The target is a snake toxin/toxin-like domain-containing protein from Cyprinodontiformes.

Target sequence: MRTVILAVLVFLLISQNEALRCYCGGKRRCSSSIETCVGSDSVCISASFYGVPNPFYFKGCYRERDCRTVNYPGISSASCCHSDLCNR

Starting nanobody (VHH), numbered sequentially along the chain: QVQLQESGGGLVQAGGSLRLSCAASGSISSFVLIGWYRQAPGKEREFVAAIFGSGTTPYRDSVKGRFTISRDNAKNTVYLQMNSLKPEDTAVYYCAAIALGSTRAEHYWGQGTQVTVSS

The two are predicted to dock like this:
């Protein structure tokens, strides 16, 4: 019984490294208000599509290389950041 | 995994027409945006046209009136009809889509199709 608790605690300590966490929200399917990113090329995005009849936004994990392609003047803007929960 | 495949590019004289197609492996009705970007040598990739899930179809100003985007949901295909082509339209054209219904937001790109407009 104590051995299982110690194993769970060690596993949690080992797994605390490496993965970026981002707020998840807006026009997308979120299982939680926070999502953990997969892959070392991940960033947190906050994107707004204001230049369309039905404006919307989304937040979450995203590929860094795609950040600028979400920005188009008059249609959409996005900001990407590299630290935990930075896309408030 | 979603795949996008462009077709319909080629060489055409100025004033001519081409129709590009983008076939998707998943239902295009699930995308919030599917459309076209282009990149000429030495230039940044630029937005051309898109179709949103709402049916709204924004266009780059320089192609308005000449290009028309449309979709066929039954075939999971988006089309770009390009009329009155100019040498300035020469570029690699990329199909792109944003899907927000997956476990994360994803920006999907096709491999590109070359459009060359000769003067």
């Amino acid at each position: 019984m104590r051995t299982v608790i110690l194993a769970v605690l060690v596993f949690l300590l080992i797994s605390q490294n490496e993965a970026l966490r981002c707020y998840c929200g807006g026009k997308r399917r979120c299982s939680s208000s926070i999502e953990t990113c997969v892959g070392s090329d991940s960033v947190c995005i906050s994107a707004s599509f204001y230049g369309v009849p039905n404006p919307f936004y989304f937040k979450g994990c995203y590929r860094e290389r795609d950040c600028r392609t979400v920005n188009y003047p008059g249609i959409s803007s996005a900001s990407c950041c590299h630290s935990d929960l930075c896309n408030r | 995994q979603v795949q996008l495949q462009e077709s319909g590019g080629g060489l055409v004289q100025a004033g001519g027409s081409l129709r590009l197609s983008c076939a998707a492996s998943g239902s295009i009705s699930s995308f919030v945006l599917i459309g076209w970007y282009r990149q000429a040598p030495g230039k940044e990739r630029e937005f051309v046209a898109a179709i949103f899930g709402s049916g709204t179809t924004p266009y780059r100003d320089s192609v308005k009136g000449r290009f028309t985007i449309s979709r066929d949901n039954a075939k999971n295909t988006v089309y770009l009809q390009m009329n009155s082509l100019k040498p300035e339209d020469t570029a690699v054209y990329y199909c792109a889509a944003i899907a927000l219904g997956s476990t994360r937001a994803e920006h999907y790109w096709g491999q590109g199709t070359q459009v060359t407009v000769s003067s």

All structures and binding effects described here are predicted by computation, and none has been measured.

What does G101W do in the binder's CDR3 loop, where glycine only grazes the target's R29? Predicted binding is about the same, so the starting design remains the reference, the best design so far against which each mutant is judged. The model cannot place this mutant reliably, and there is no sign that the large ring adds anything useful.

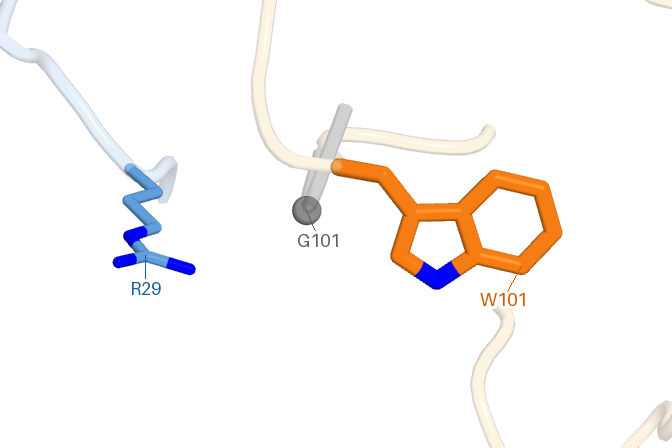
G101W beside target R29, with the old side chain in gray, the new one in orange and the target in blue. The close-ups each come from a single predicted structure, whose polar contacts are dashed; the text counts only contacts that most of the models share.

What about S102G, which removes a neighbouring side chain that also just brushes target R29? The modelled interface improves, and this mutant becomes the reference. G102 still has little contact with R29, but binder R104 gains a salt bridge with target E35 and a hydrogen bond to the backbone of target T36. Glycine allows backbone angles that other residues resist, so it may let the loop settle into a more favorable shape.

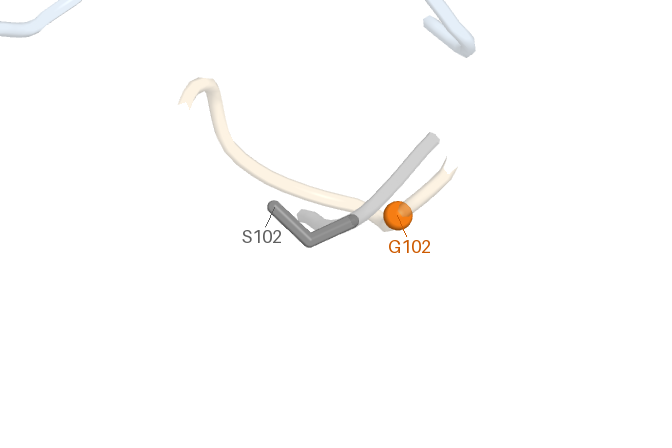
S102G, with no target residue near enough to be drawn.

How does L100M fare, given that this CDR3 leucine rests against the target's K27, R28 and F58? The mutant is predicted to bind far worse, and leucine stays. Its new contacts are uncertain. Methionine is also hydrophobic, but it is unbranched and more flexible, so it may fit less snugly between the F58 ring and the carbon stems of the two basic residues.

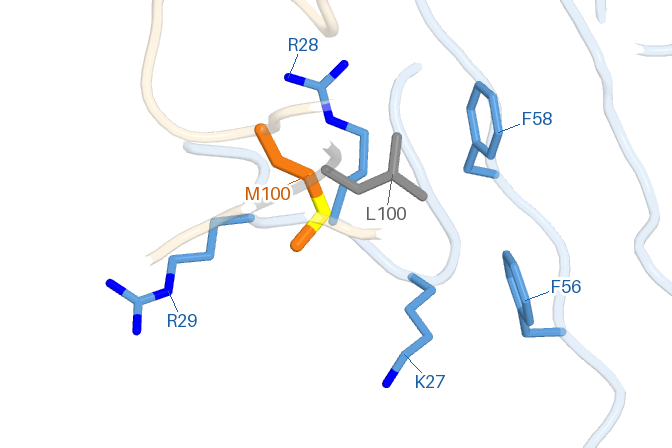
L100M among target K27, R28, R29, F56 and F58.

What happens when L100Q offers a polar side chain in place of the leucine touching target K27, R28 and F58? The modelled interface deteriorates, and the edit is dropped. No dependable binding geometry emerges. Glutamine lacks leucine's shape and brings an amide that is costly to bury without hydrogen-bond partners, which probably suits this spot poorly.

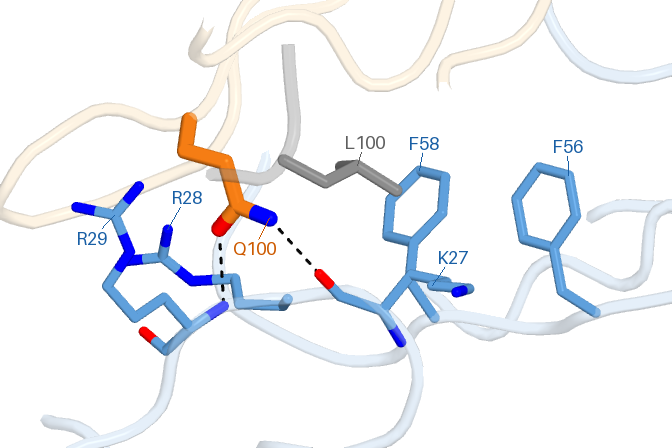
L100Q with target K27, R28, R29, F56 and F58.

What follows from R104D, a charge reversal at the CDR3 arginine that pairs with target E35 and bonds to the backbone of target T36? Predicted binding is far worse, so the reference keeps arginine. The mutant's placement is unresolved, but aspartate would be expected to lose both interactions and could repel E35.

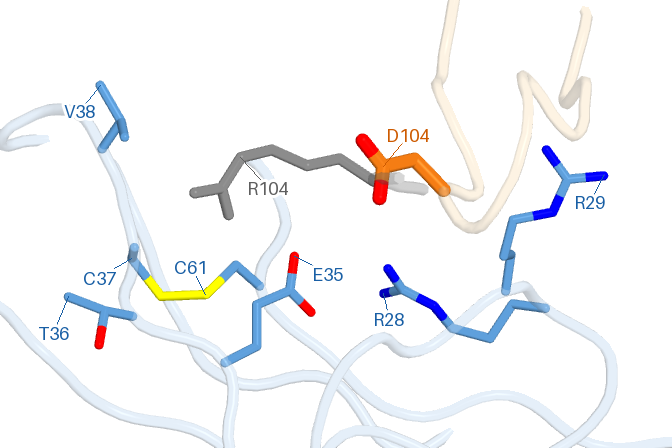
R104D laid onto the reference pose, with target R28, R29, E35, T36, C37, V38 and C61.

How does the binder respond to G102A, which adds a methyl group where glycine lightly touches target R29? The modelled interface deteriorates sharply, and glycine is retained. There is no trustworthy pose to inspect, and so faint an original contact cannot explain the loss. Since glycine also outperforms serine, backbone freedom is a plausible reason.

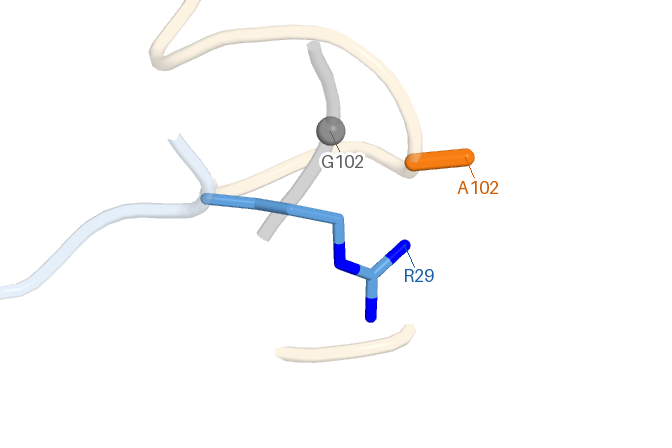
G102A superimposed on the reference pose, beside target R29.

What does R104W change by putting an aromatic ring in place of the arginine that reaches target E35 and T36? This mutant is predicted to bind worse and is set aside. Where the ring would sit is unclear. Tryptophan supplies bulk, but apparently that does not replace arginine's flexible reach and charged, hydrogen-bonding tip.

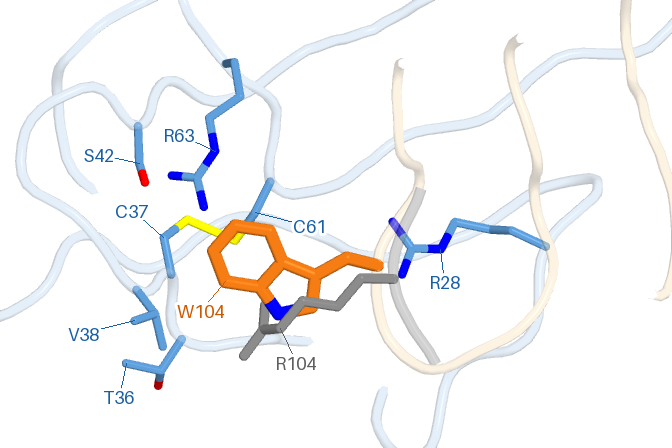
R104W with target R28, T36, C37, V38, S42, C61 and R63.

In CDR2, what is the effect of F52K, where phenylalanine nestles against the target's F49, V52, Y72 and I75? The modelled interface deteriorates, so F52 stays. Lysine's contacts cannot be assigned with confidence. These target residues form a largely hydrophobic patch, which likely prefers a broad ring to a narrow chain whose charge needs water or a partner.

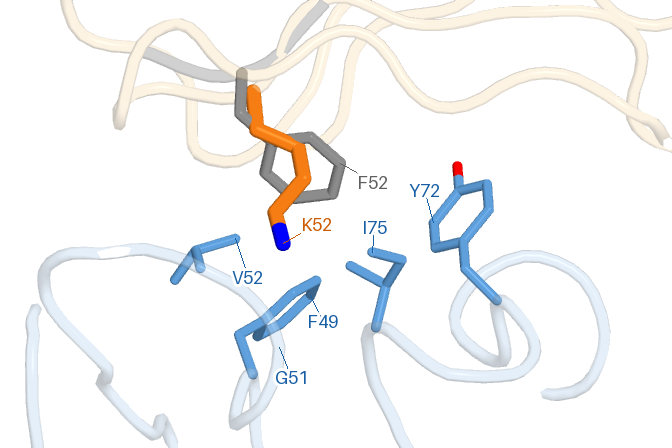
F52K laid onto the reference pose, with target F49, G51, V52, Y72 and I75.

How does L100F compare with the leucine that lies against target K27, R28 and F58? It is predicted to bind worse, leaving the reference unchanged. The model settles on no clear arrangement. A ring could in principle stack with F58, but the result suggests that phenylalanine is too large or too flat for this space.

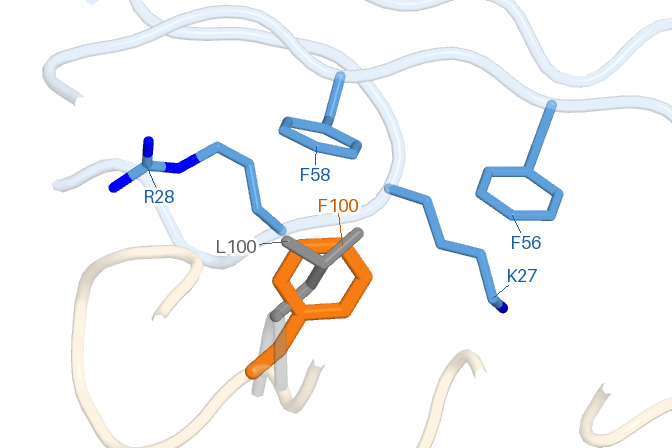
L100F beside target K27, R28, F56 and F58.

What comes of R104N, which swaps the arginine bonded to target E35 and T36 for a neutral amide? Predicted binding weakens, and the edit is not kept. Although the new geometry is uncertain, asparagine cannot form a salt bridge and may be too short to reach the target's backbone.

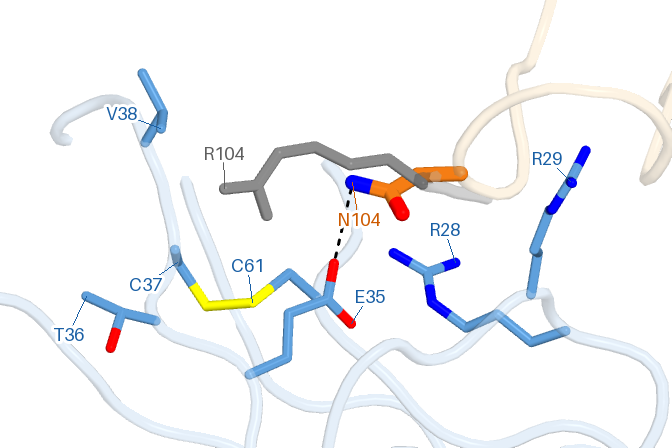
R104N with target R28, R29, E35, T36, C37, V38 and C61.

What if G102E puts an acid where glycine skims the target's positively charged R29? The modelled interface deteriorates, and G102 remains. No reliable pose supports a salt bridge with R29. Serine, alanine and glutamate all trail glycine here, which points to a need of the loop's backbone more than to a need for a side-chain partner.

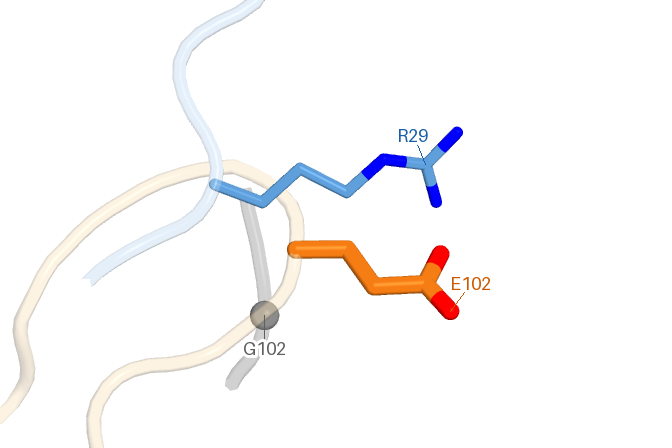
G102E beside target R29.

How does A105K play out in CDR3, where a small alanine sits against the target's F58 and Y62? The mutant is predicted to bind far worse and is discarded. Its contacts are unresolved. A methyl group can lie close to two aromatic rings, whereas a long, charged lysine probably crowds them or pushes the loop away.

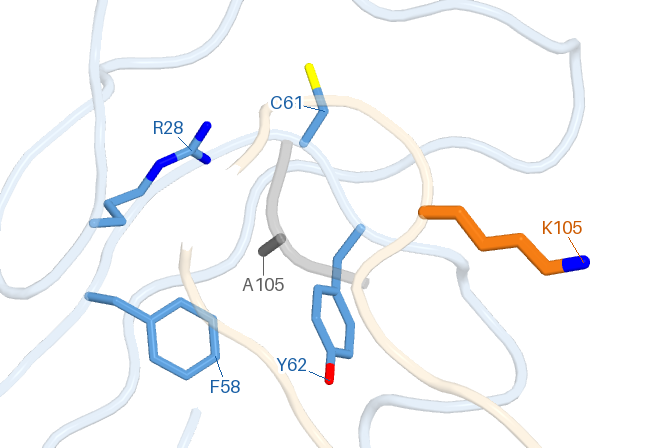
A105K superimposed on the reference pose, with target R28, F58, C61 and Y62.

What is the result of L100Y, which brings a hydroxyl-bearing ring to leucine's place beside target K27, R28 and F58? The modelled interface deteriorates greatly, so leucine is kept. Tyrosine cannot be positioned with any certainty. With methionine, glutamine and phenylalanine also falling short, the likely requirement is leucine's compact, branched shape as well as its hydrophobicity.

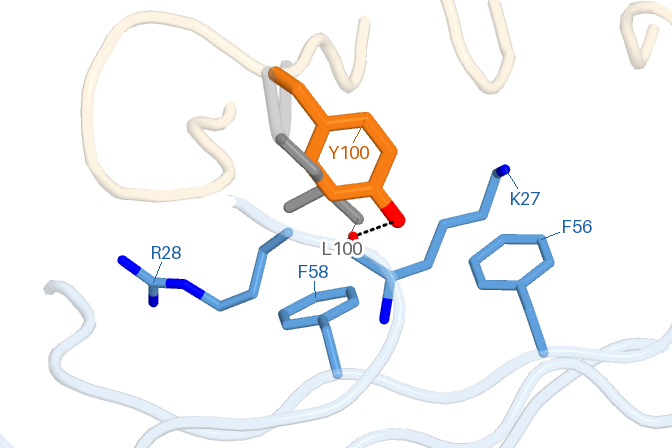
L100Y among target K27, R28, F56 and F58.

What happens when R104A trims away the side chain that links to target E35 and T36? Binding is predicted to be worse, and the reference stands. The model gives no firm picture of the complex, but a methyl group can make neither polar interaction. The loss is milder than with aspartate, consistent with a negative charge carrying an extra cost.

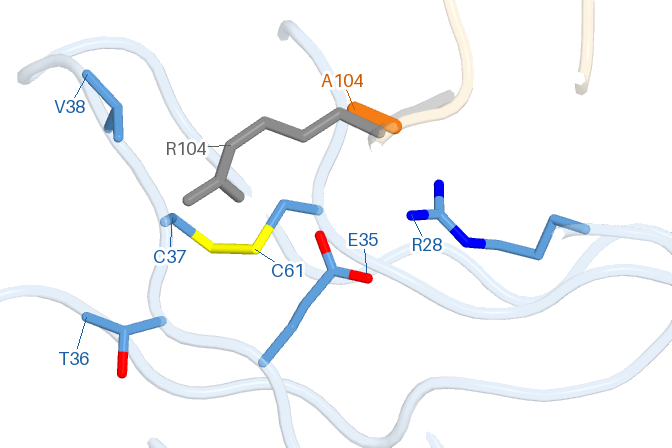
R104A with target R28, E35, T36, C37, V38 and C61.

How does H107V affect the end of CDR3, where histidine hydrogen-bonds to target Y62 and T69 and leans on Y62 and D66? The modelled interface deteriorates, and the edit is left behind. Valine's placement is in doubt. Its side chain cannot form hydrogen bonds, so it may leave the two target hydroxyl groups without a partner.

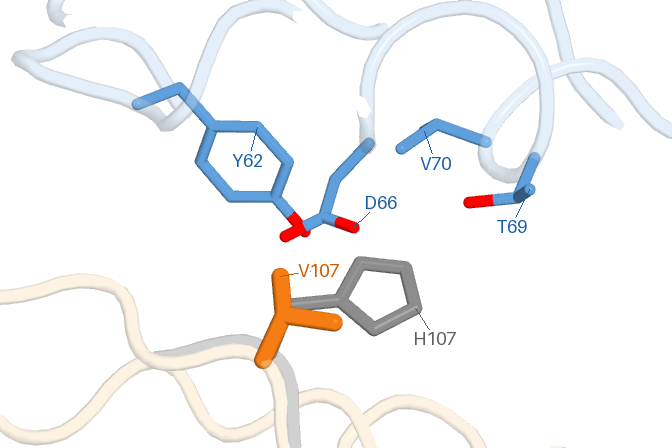
H107V laid onto the reference pose, with target Y62, D66, T69 and V70.

In CDR1, what does L33P do in place of a leucine that contacts the target's F49 and Y72? This mutant is predicted to bind better and becomes the reference, now carrying L33P+S102G. Proline keeps only the Y72 contact, while other binder residues adjust: A50 meets target Y72, F47 meets target P73, and L100 trades its packing against target R28 for a hydrogen bond made through its own backbone. Binder V32 and Y37 lose contact with target K27 and Y72, respectively. Proline's compact, rigid ring may help the binder seat differently, though no single contact clearly explains the gain.

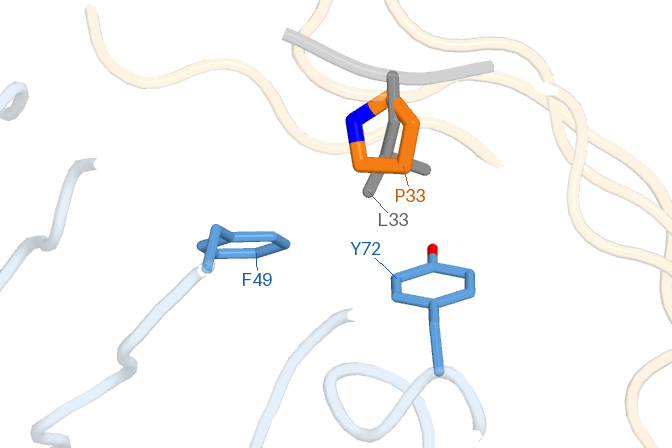
L33P beside target F49 and Y72.

What does R104P do in this reference, where arginine now bonds to the backbone of target V38 and lies near the like charge of target R63? The modelled interface deteriorates, so arginine stays. Proline makes only glancing contact with target R28 and C61, and the backbones of binder L100 and T103 lose their hydrogen bonds to R28. New contacts from binder F31, T56 and A105 to target F56, I75 and R28, respectively, do not compensate. Proline probably distorts the loop, and arginine's value may lie in its reach and hydrogen bonding as much as in one particular salt bridge.

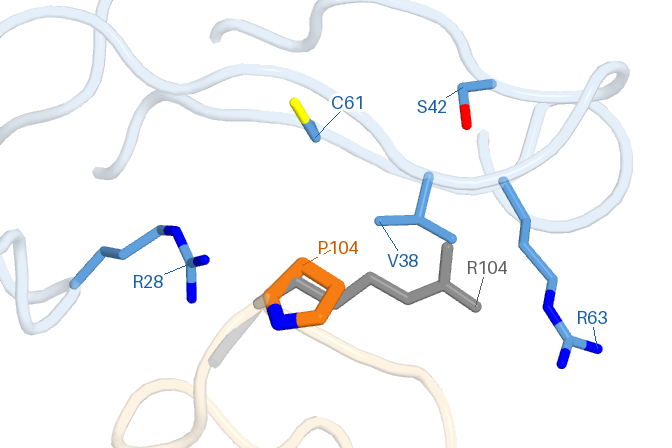
R104P with target R28, V38, S42, C61 and R63.

How does A105Q fare, with a longer, neutral side chain replacing the alanine tucked against target F58 and Y62? It is predicted to bind worse and is not carried forward. Glutamine loses both aromatic contacts and merely brushes target R63. Binder L100 also loses its contact with target K27 and its backbone hydrogen bonds to target R28 and R29. Together with the lysine result, this suggests that a long side chain at 105 displaces the surrounding loop.

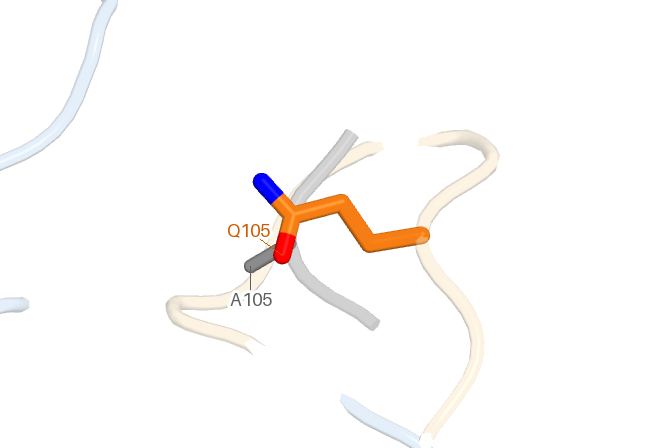
A105Q with the earlier binder laid onto the new pose and no target residue close enough to be drawn.

What about H107T, where histidine hydrogen-bonds to target Y62 and T69 and presses against D66 and T69? The modelled interface improves greatly, and this mutant becomes the reference. Threonine preserves those contacts and adds a hydrogen bond from its backbone to Y62. Elsewhere, binder V32 gains contact with target F49, while binder F47 loses target P73. A smaller side chain may let the backbone approach while its hydroxyl maintains the polar bonds. Valine has a similar shape without the hydroxyl, which supports this reading, although that mutant lacks L33P.

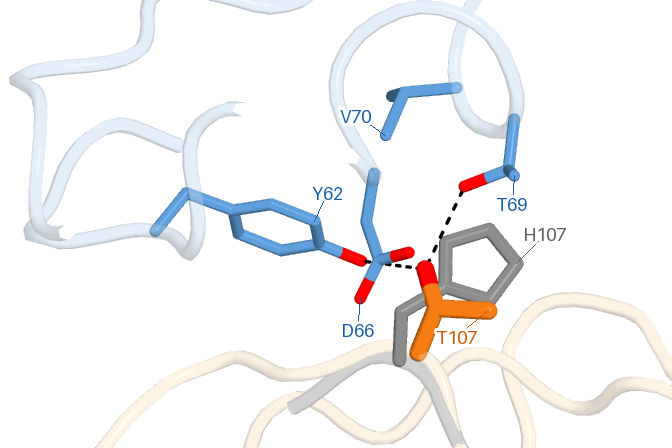
H107T with target Y62, D66, T69 and V70.

The best design overall carries L33P+S102G+H107T. It has a confidently modelled interface and is predicted to bind far better than the start.

Final sequence: QVQLQESGGGLVQAGGSLRLSCAASGSISSFVPIGWYRQAPGKEREFVAAIFGSGTTPYRDSVKGRFTISRDNAKNTVYLQMNSLKPEDTAVYYCAAIALGGTRAETYWGQGTQVTVSS

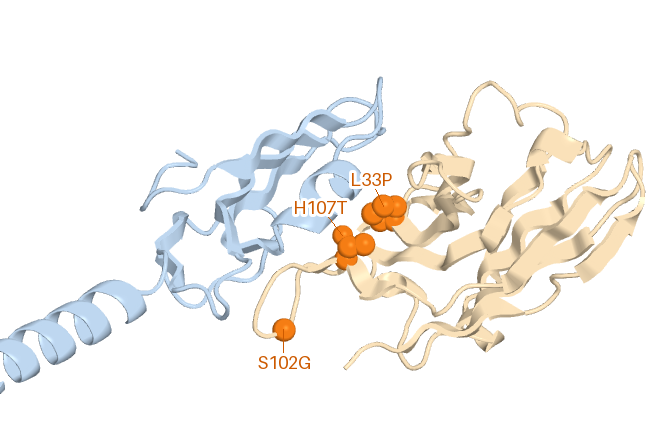
The whole final complex, with the target in pale blue, the binder in pale orange and the side chains changed by L33P+S102G+H107T as orange spheres.

The predictions favor a binder that covers the target's F49, V52, Y72 and I75 with nonpolar side chains. Binder F52 touches this whole patch and does better than lysine, while proline does better than leucine at 33. Binder V32, F47, A50 and P58 complete the cover, though no mutant tests them.

Around the target's K27, R28 and F58, the predictions favor a closely fitted CDR3, with branched leucine at 100, glycine at 102 and small alanine at 105. In that arrangement, the binder's backbone from 100 to 103 hydrogen-bonds to target R28. Binder position 104 does best with long, hydrogen-bonding arginine, which in the final model reaches the backbone of target V38 and lies against target C61.

At the target's Y62, D66 and T69, the preferred partner is a small, polar threonine at 107, accompanied by binder W109. The final model also has salt bridges from binder E44 to target R68 and from binder E106 to target R63, whose contributions are untested. The edits to avoid, according to these predictions, are lysine at 52, aromatic or unbranched replacements at 100, added side chains at 102, loss of arginine at 104 (especially to aspartate), long side chains at 105 and nonpolar valine at 107.